Researcher: The target is the acyl-coenzyme A thioesterase PaaI from Pseudomonadota, possibly just one domain of it.

Target sequence: MTSEYAPLLETIVARIPYLGFLGIRFDTAGAELTAVLPYRDDLIGNPLIPALHGGVTAAFLEVTAITGLVWNALHQGRIQPASLTADTLPALPKTIDITVDYLRPGQPRDAFARARINRSGRRYASVHVEAWQEDAQRLFAQGTGHFLMREG

Starting minibinder, 71 residues: SEPLMADLRALIADMPDPRVLDMDLIDVPGTGTSLLEVTLTYIDPATGRRVTETFSRSVVPDDDGELRIQR

The two are predicted to dock like this:
């Protein structure tokens, strides 16, 4: 595992406003990066069900996709640790679009997500994202996002 | 666990006057790992003011089954 990249990832993606606002965290210990959305009552959109807000779910998937691209760039050597300073952080991927499938209501508990990169070039990337709660094989949301890649 | 607490103390040792306010261990389903979420306060050396931050670290069992912060 490349734990040396975890602090770098955290520094780079801290510039995503919704990451801090939603309290999104990342587990870097597994074979793949896992995003974690710790539950809070203010994440509920429909209190009658109850269910996580659809906008929260979409932002969670978007942040997961962007972070997955940064993580991949670190591992592929496209982001060099020795070149990173407070003034030299790479530009974040910019979202072109994201399509979300709300497969079932998100429950009022912690949520998890992962990114699968469909393709990633110098200028463009396509990412599939999946979200689950109790069971990684039983998704409550998924989507595809397209991102403008920038050399920093 | 005592090894996990030792790992945490080492991680925060360079922070001025650190105080841990809260810890939460989040199981990550299907991964065999967990996420330790820590809320702490310390004195920001740039401003001299006490700040509160929340951060997280991946936690895995070692060969003896003791939970350790991933290095």

Where does the binder sit?

Modeller: On target strands carrying Arg25, Asp27, Val36 and Phe112, and on neighbouring loops. All structures and binding effects here are computed predictions, not experimental findings. Each variant is compared with the parent, the best design so far.

Researcher: Is the binder worse after R71V?

Modeller: No, it is predicted to bind about the same. The binder's terminal Arg71 makes a backbone hydrogen bond to target Ser3, which valine only grazes, so that bond seems to matter little. The parent stays.

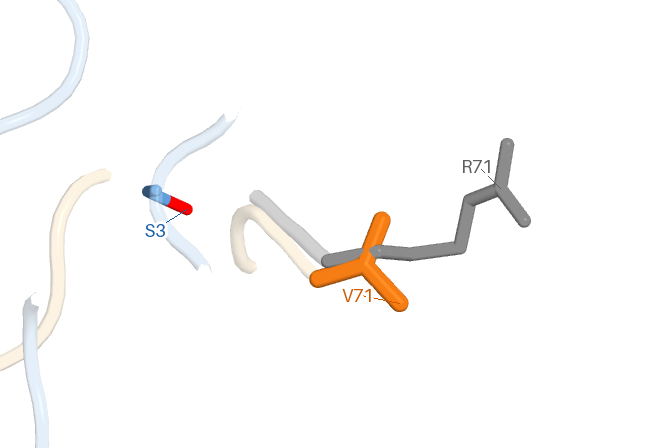
R71V beside target Ser3, with the old side chain gray, the new one orange and target residues blue. Only one of the repeated predictions is pictured each time, with dashes for its possible hydrogen bonds; the text goes by what most predictions agree on, which may be fewer bonds.

Researcher: Is the variant with S58T and Q70V worse at binding?

Modeller: Yes, it is predicted to be worse. Binder Ser58 hydrogen-bonds to target Asp27 and the Thr28 backbone, while Gln70 rests against target Ser3 and Ala29. The variant cannot be placed reliably, so its contacts offer no explanation.

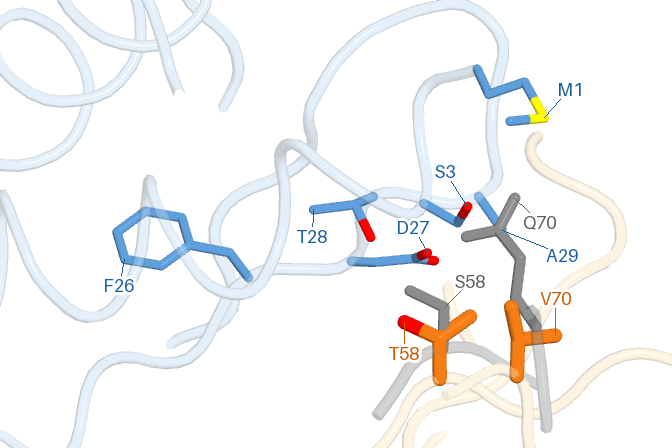
S58T and Q70V, with target Ser3, Asp27, Thr28 and Ala29.

Researcher: Do D24R and T33R make binding tighter or looser?

Modeller: Tighter, in the prediction, and both carry forward. On the binder's first strand, Asp24 has no stable partner, whereas Arg24 forms a salt bridge with target Asp110. Loop residue Arg33 replaces threonine's hydrogen bond to target Asp27 with another salt bridge. Pairing with these acidic groups probably helps, though either substitution could be responsible.

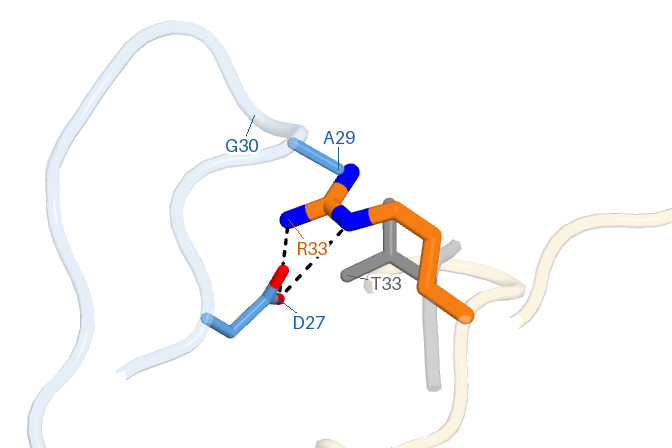
T33R, with target Asp27, Ala29 and Gly30.

Researcher: Do R33N and T54W reduce binding?

Modeller: Yes, they reduce predicted binding. Short, neutral Asn33 loses the salt bridge to target Asp27, a plausible cause. On the binder's third strand, Trp54 lies against target Arg25 as threonine does, but may share the blame.

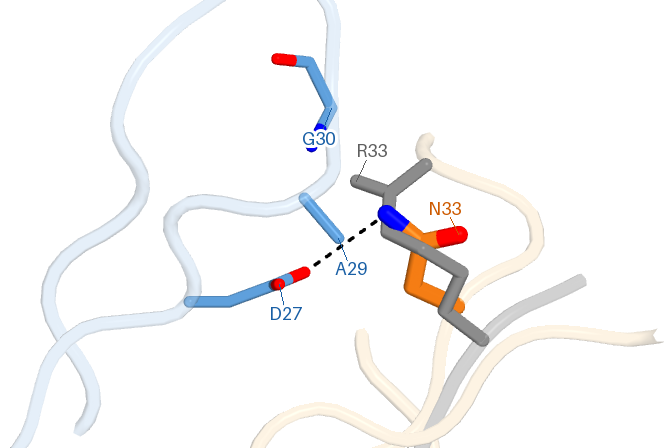
R33N, with target Asp27, Ala29 and Gly30.

Researcher: Following Q70V alone, how does the binder compare?

Modeller: It is predicted to bind better and becomes the parent. In the binder's tail, Gln70 now only brushes target Met1, Thr2 and Ala29, whereas valine settles against nonpolar Met1 and Ala29. This points to S58T as the earlier pair's problem, although the parent has since changed.

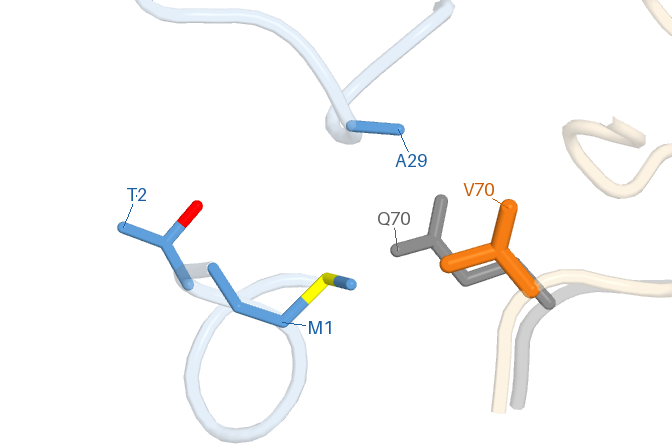
Q70V, with target Met1, Thr2 and Ala29.

Researcher: Summarise the consequence of L35V with E37R.

Modeller: Greatly reduced predicted binding. On the binder's second strand, Leu35 spans target Arg25, Asp27 and Val36, while the smaller valine reaches only Asp27. Arg37 replaces glutamate's salt bridge to target Arg25 with contact between like charges. Lost packing and repulsion could both contribute.

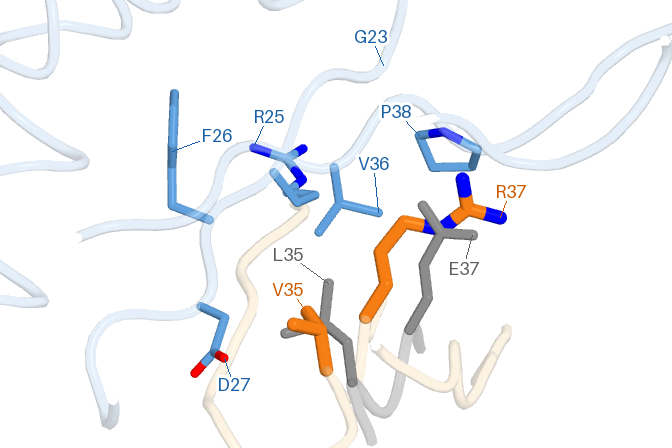
L35V and E37R, with target Arg25, Asp27, Val36 and Pro38.

Researcher: Is the binder worse after P29M?

Modeller: Yes, it is predicted to bind far worse. Binder Pro29 sits against target Phe112 and Glu134, and its rigid ring may hold its loop in shape. That remains an inference, since the methionine variant has no dependable modelled position.

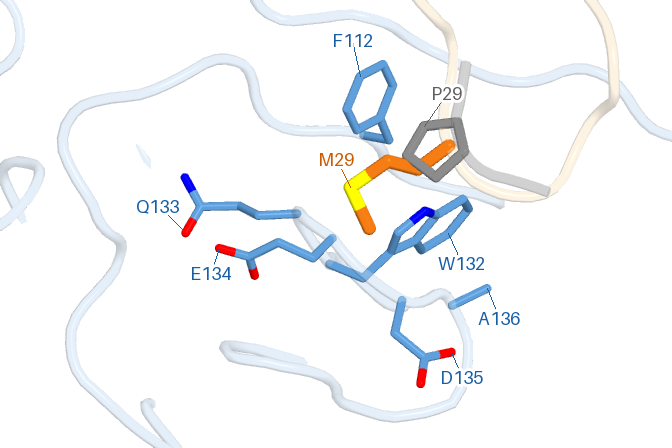
P29M laid onto the parent's pose, with target Phe112, Trp132 and Glu134.

Researcher: Is the variant with T54W and R57N worse than the parent?

Modeller: Yes, far worse in the model. On the binder's third strand, residue 54 meets target Arg25 either way, and Asn57 loses only arginine's faint contact with target Glu10. These contacts do not explain so large a drop. T54W appears in both this and an earlier losing pair, making it suspect.

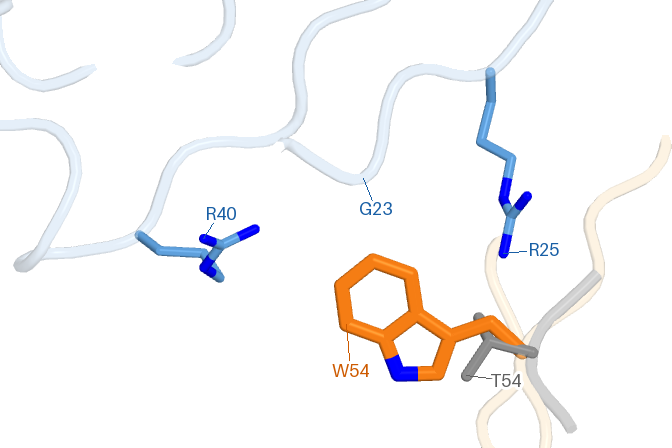
T54W, with target Gly23, Arg25 and Arg40.

Researcher: With V28I and L67P, is binding tighter or looser?

Modeller: Tighter, as computed, and this becomes the parent. In the binder's loop, Val28 contacts target Phe112, while the larger isoleucine also reaches Asp27 and Val36. Binder Pro29 gains a backbone hydrogen bond to target Trp132, and Arg33 adds packing against target Asp27. Position 67, on the fourth strand, has no lasting target contact either way. Fuller loop packing is the likely cause, but an indirect effect of Pro67 is possible.

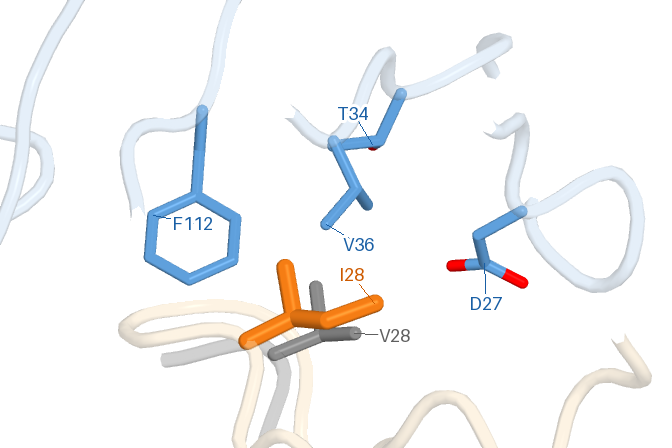
V28I, with target Asp27, Thr34, Val36 and Phe112.

Researcher: Does R33Q reduce binding?

Modeller: Yes, predicted binding falls. Binder Gln33 still lies against target Asp27 and Ala29, and hydrogen-bonds to Asp27 and the Gly30 backbone. These neutral interactions apparently cannot replace arginine's salt bridge.

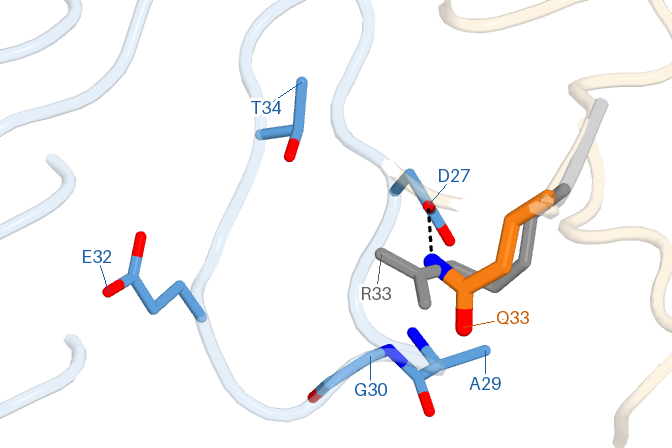
R33Q, with target Asp27, Ala29 and Gly30.

Researcher: Following R24K and S56W, how does the binder compare?

Modeller: It is expected to bind worse. Binder Lys24 keeps the positive charge but loses the salt bridge to target Asp110, perhaps lacking arginine's reach and forked tip. Third-strand Trp56 contacts target Arg25 just as serine does, and any cost of its bulk cannot be separated out.

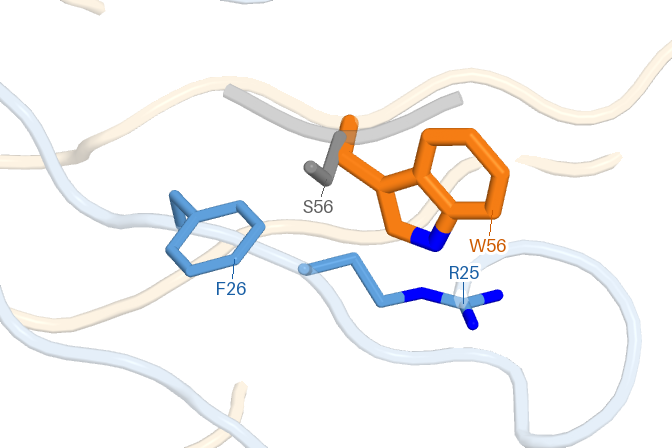
S56W, with target Arg25 and Phe26.

Researcher: Summarise the effect of R24Y with I26L.

Modeller: Sharply reduced modelled binding. Binder Tyr24 offers target Asp110 a hydrogen bond in place of a salt bridge. Along the same strand, Leu26 keeps isoleucine's contacts with target Val36, Pro38, Asp110 and Phe112. The lost charge is the visible difference, though altered branching may also matter.

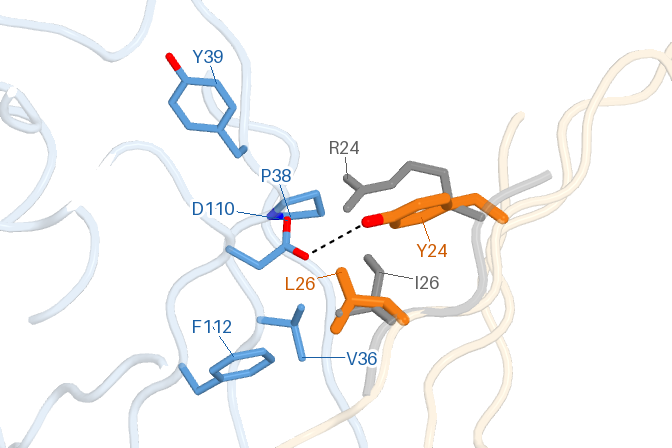
I26L and R24Y, with target Val36, Pro38, Asp110 and Phe112.

Researcher: Is the binder worse after I26M and L35V?

Modeller: No, predicted binding is about the same, and the parent stays. Binder Met26 loses target Phe112, and Val35 loses target Arg25. Possibly in compensation, binder Arg24 gains contacts with target Pro38 and the Tyr39 backbone, and Ile28 reaches target Thr34. Tolerance of Val35 here casts suspicion on its earlier partner, E37R.

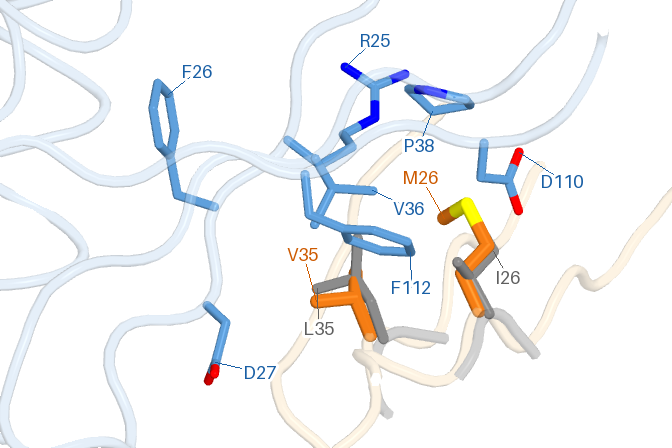
I26M and L35V, with target Arg25, Val36, Pro38 and Phe112.

Researcher: Is the D27T variant worse at binding?

Modeller: No, it is predicted to be equivalent and is not kept. The binder's own Asp27, on its first strand, only skims target Phe112, as does threonine.

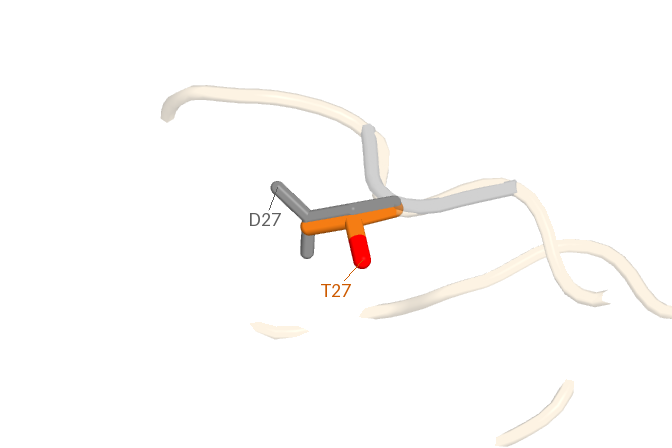
D27T on the binder, with no target residue close enough to draw.

Researcher: Does D27I make binding tighter or looser?

Modeller: Neither; modelled binding is similar, so the parent stands. Isoleucine also hardly reaches target Phe112, suggesting that this position has little to gain from a hydrophobic side chain.

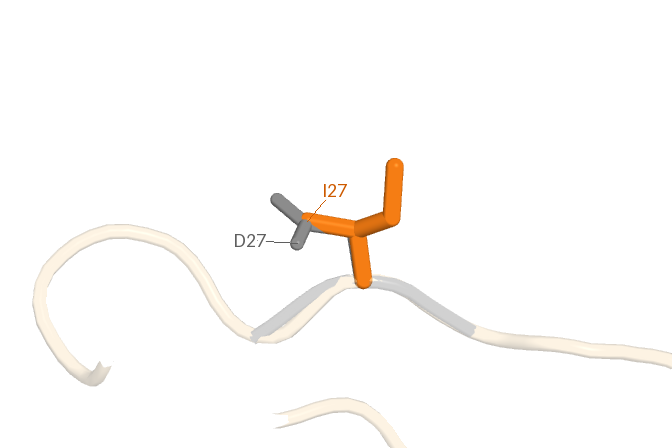
D27I on the binder, with no target residue near enough to show.

Researcher: Does E37Q reduce binding?

Modeller: No, predicted binding holds, and the parent is unchanged. Binder Glu37 forms a salt bridge with target Arg25 and rests on Pro38, while glutamine makes only glancing contact with both. The bridge therefore seems dispensable, and any harm from E37R more likely comes from added positive charge or bulk.

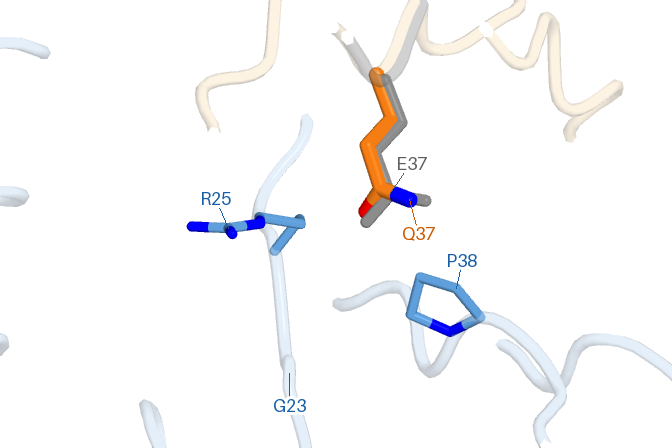
E37Q, with target Gly23, Arg25 and Pro38.

Researcher: Following R24L and L35I, how does the binder compare?

Modeller: It is predicted to bind worse. Binder Leu24 cannot pair with target Asp110, and Ile35 keeps target Asp27 but loses Arg25 and Val36. Binder Pro29 also loses its hydrogen bond to target Trp132. Every variant replacing Arg24 fares worse, though each carries another substitution.

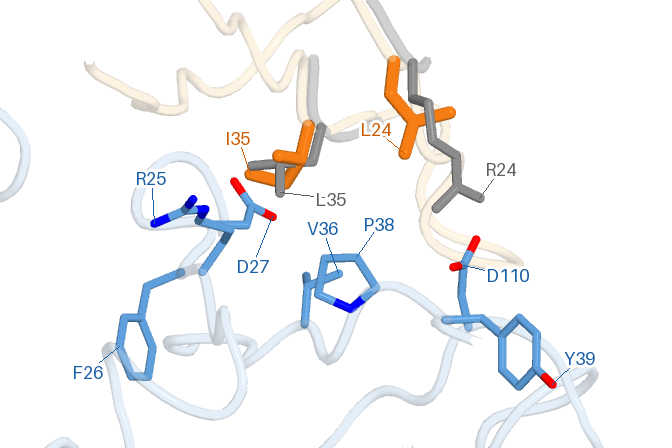
L35I and R24L, with target Arg25, Asp27, Val36 and Asp110.

Researcher: Which design ranks best overall?

Modeller: The one carrying D24R, V28I, T33R, L67P and Q70V. It is predicted to bind far better than the start, with a confidently modelled interface.

Its sequence: SEPLMADLRALIADMPDPRVLDMRLIDIPGTGRSLLEVTLTYIDPATGRRVTETFSRSVVPDDDGEPRIVR

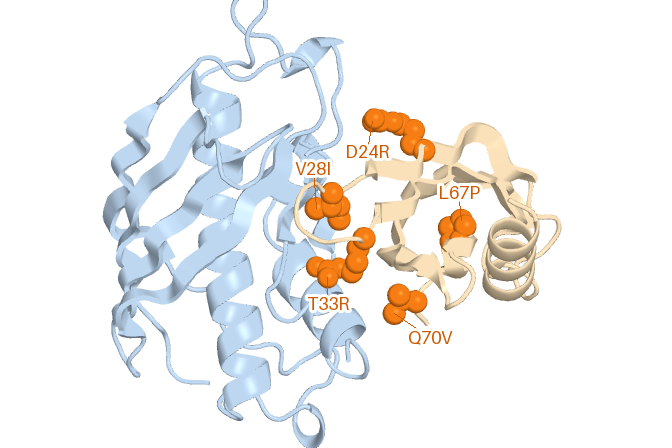
The final complex, with the target pale blue, the binder pale orange and side chains that differ from the start as orange spheres.

Researcher: What does this target want from a binder?

Modeller: The predictions favor nonpolar packing flanked by arginines: binder Arg33 facing target Asp27, and Arg24 facing target Asp110. The evidence is cleaner for Arg33, whose replacement alone lowers predicted binding.

For packing, they favor binder Ile26 and Ile28 over target Val36 and Phe112, Pro29 against that same phenylalanine, and Leu35 across the target's strands, although Met26 with Val35 is tolerated. In the binder's tail, small, nonpolar Val70 suits target Ala29. Binder position 37 accepts glutamate or glutamine, and positions 27 and 71 seem permissive.

They disfavor methionine at binder position 29 and neutral amides at 33. On evidence from paired substitutions only, they also discourage replacing Arg24, threonine at 58, and placing arginine at 37 or tryptophan at 54 or 56 beside target Arg25.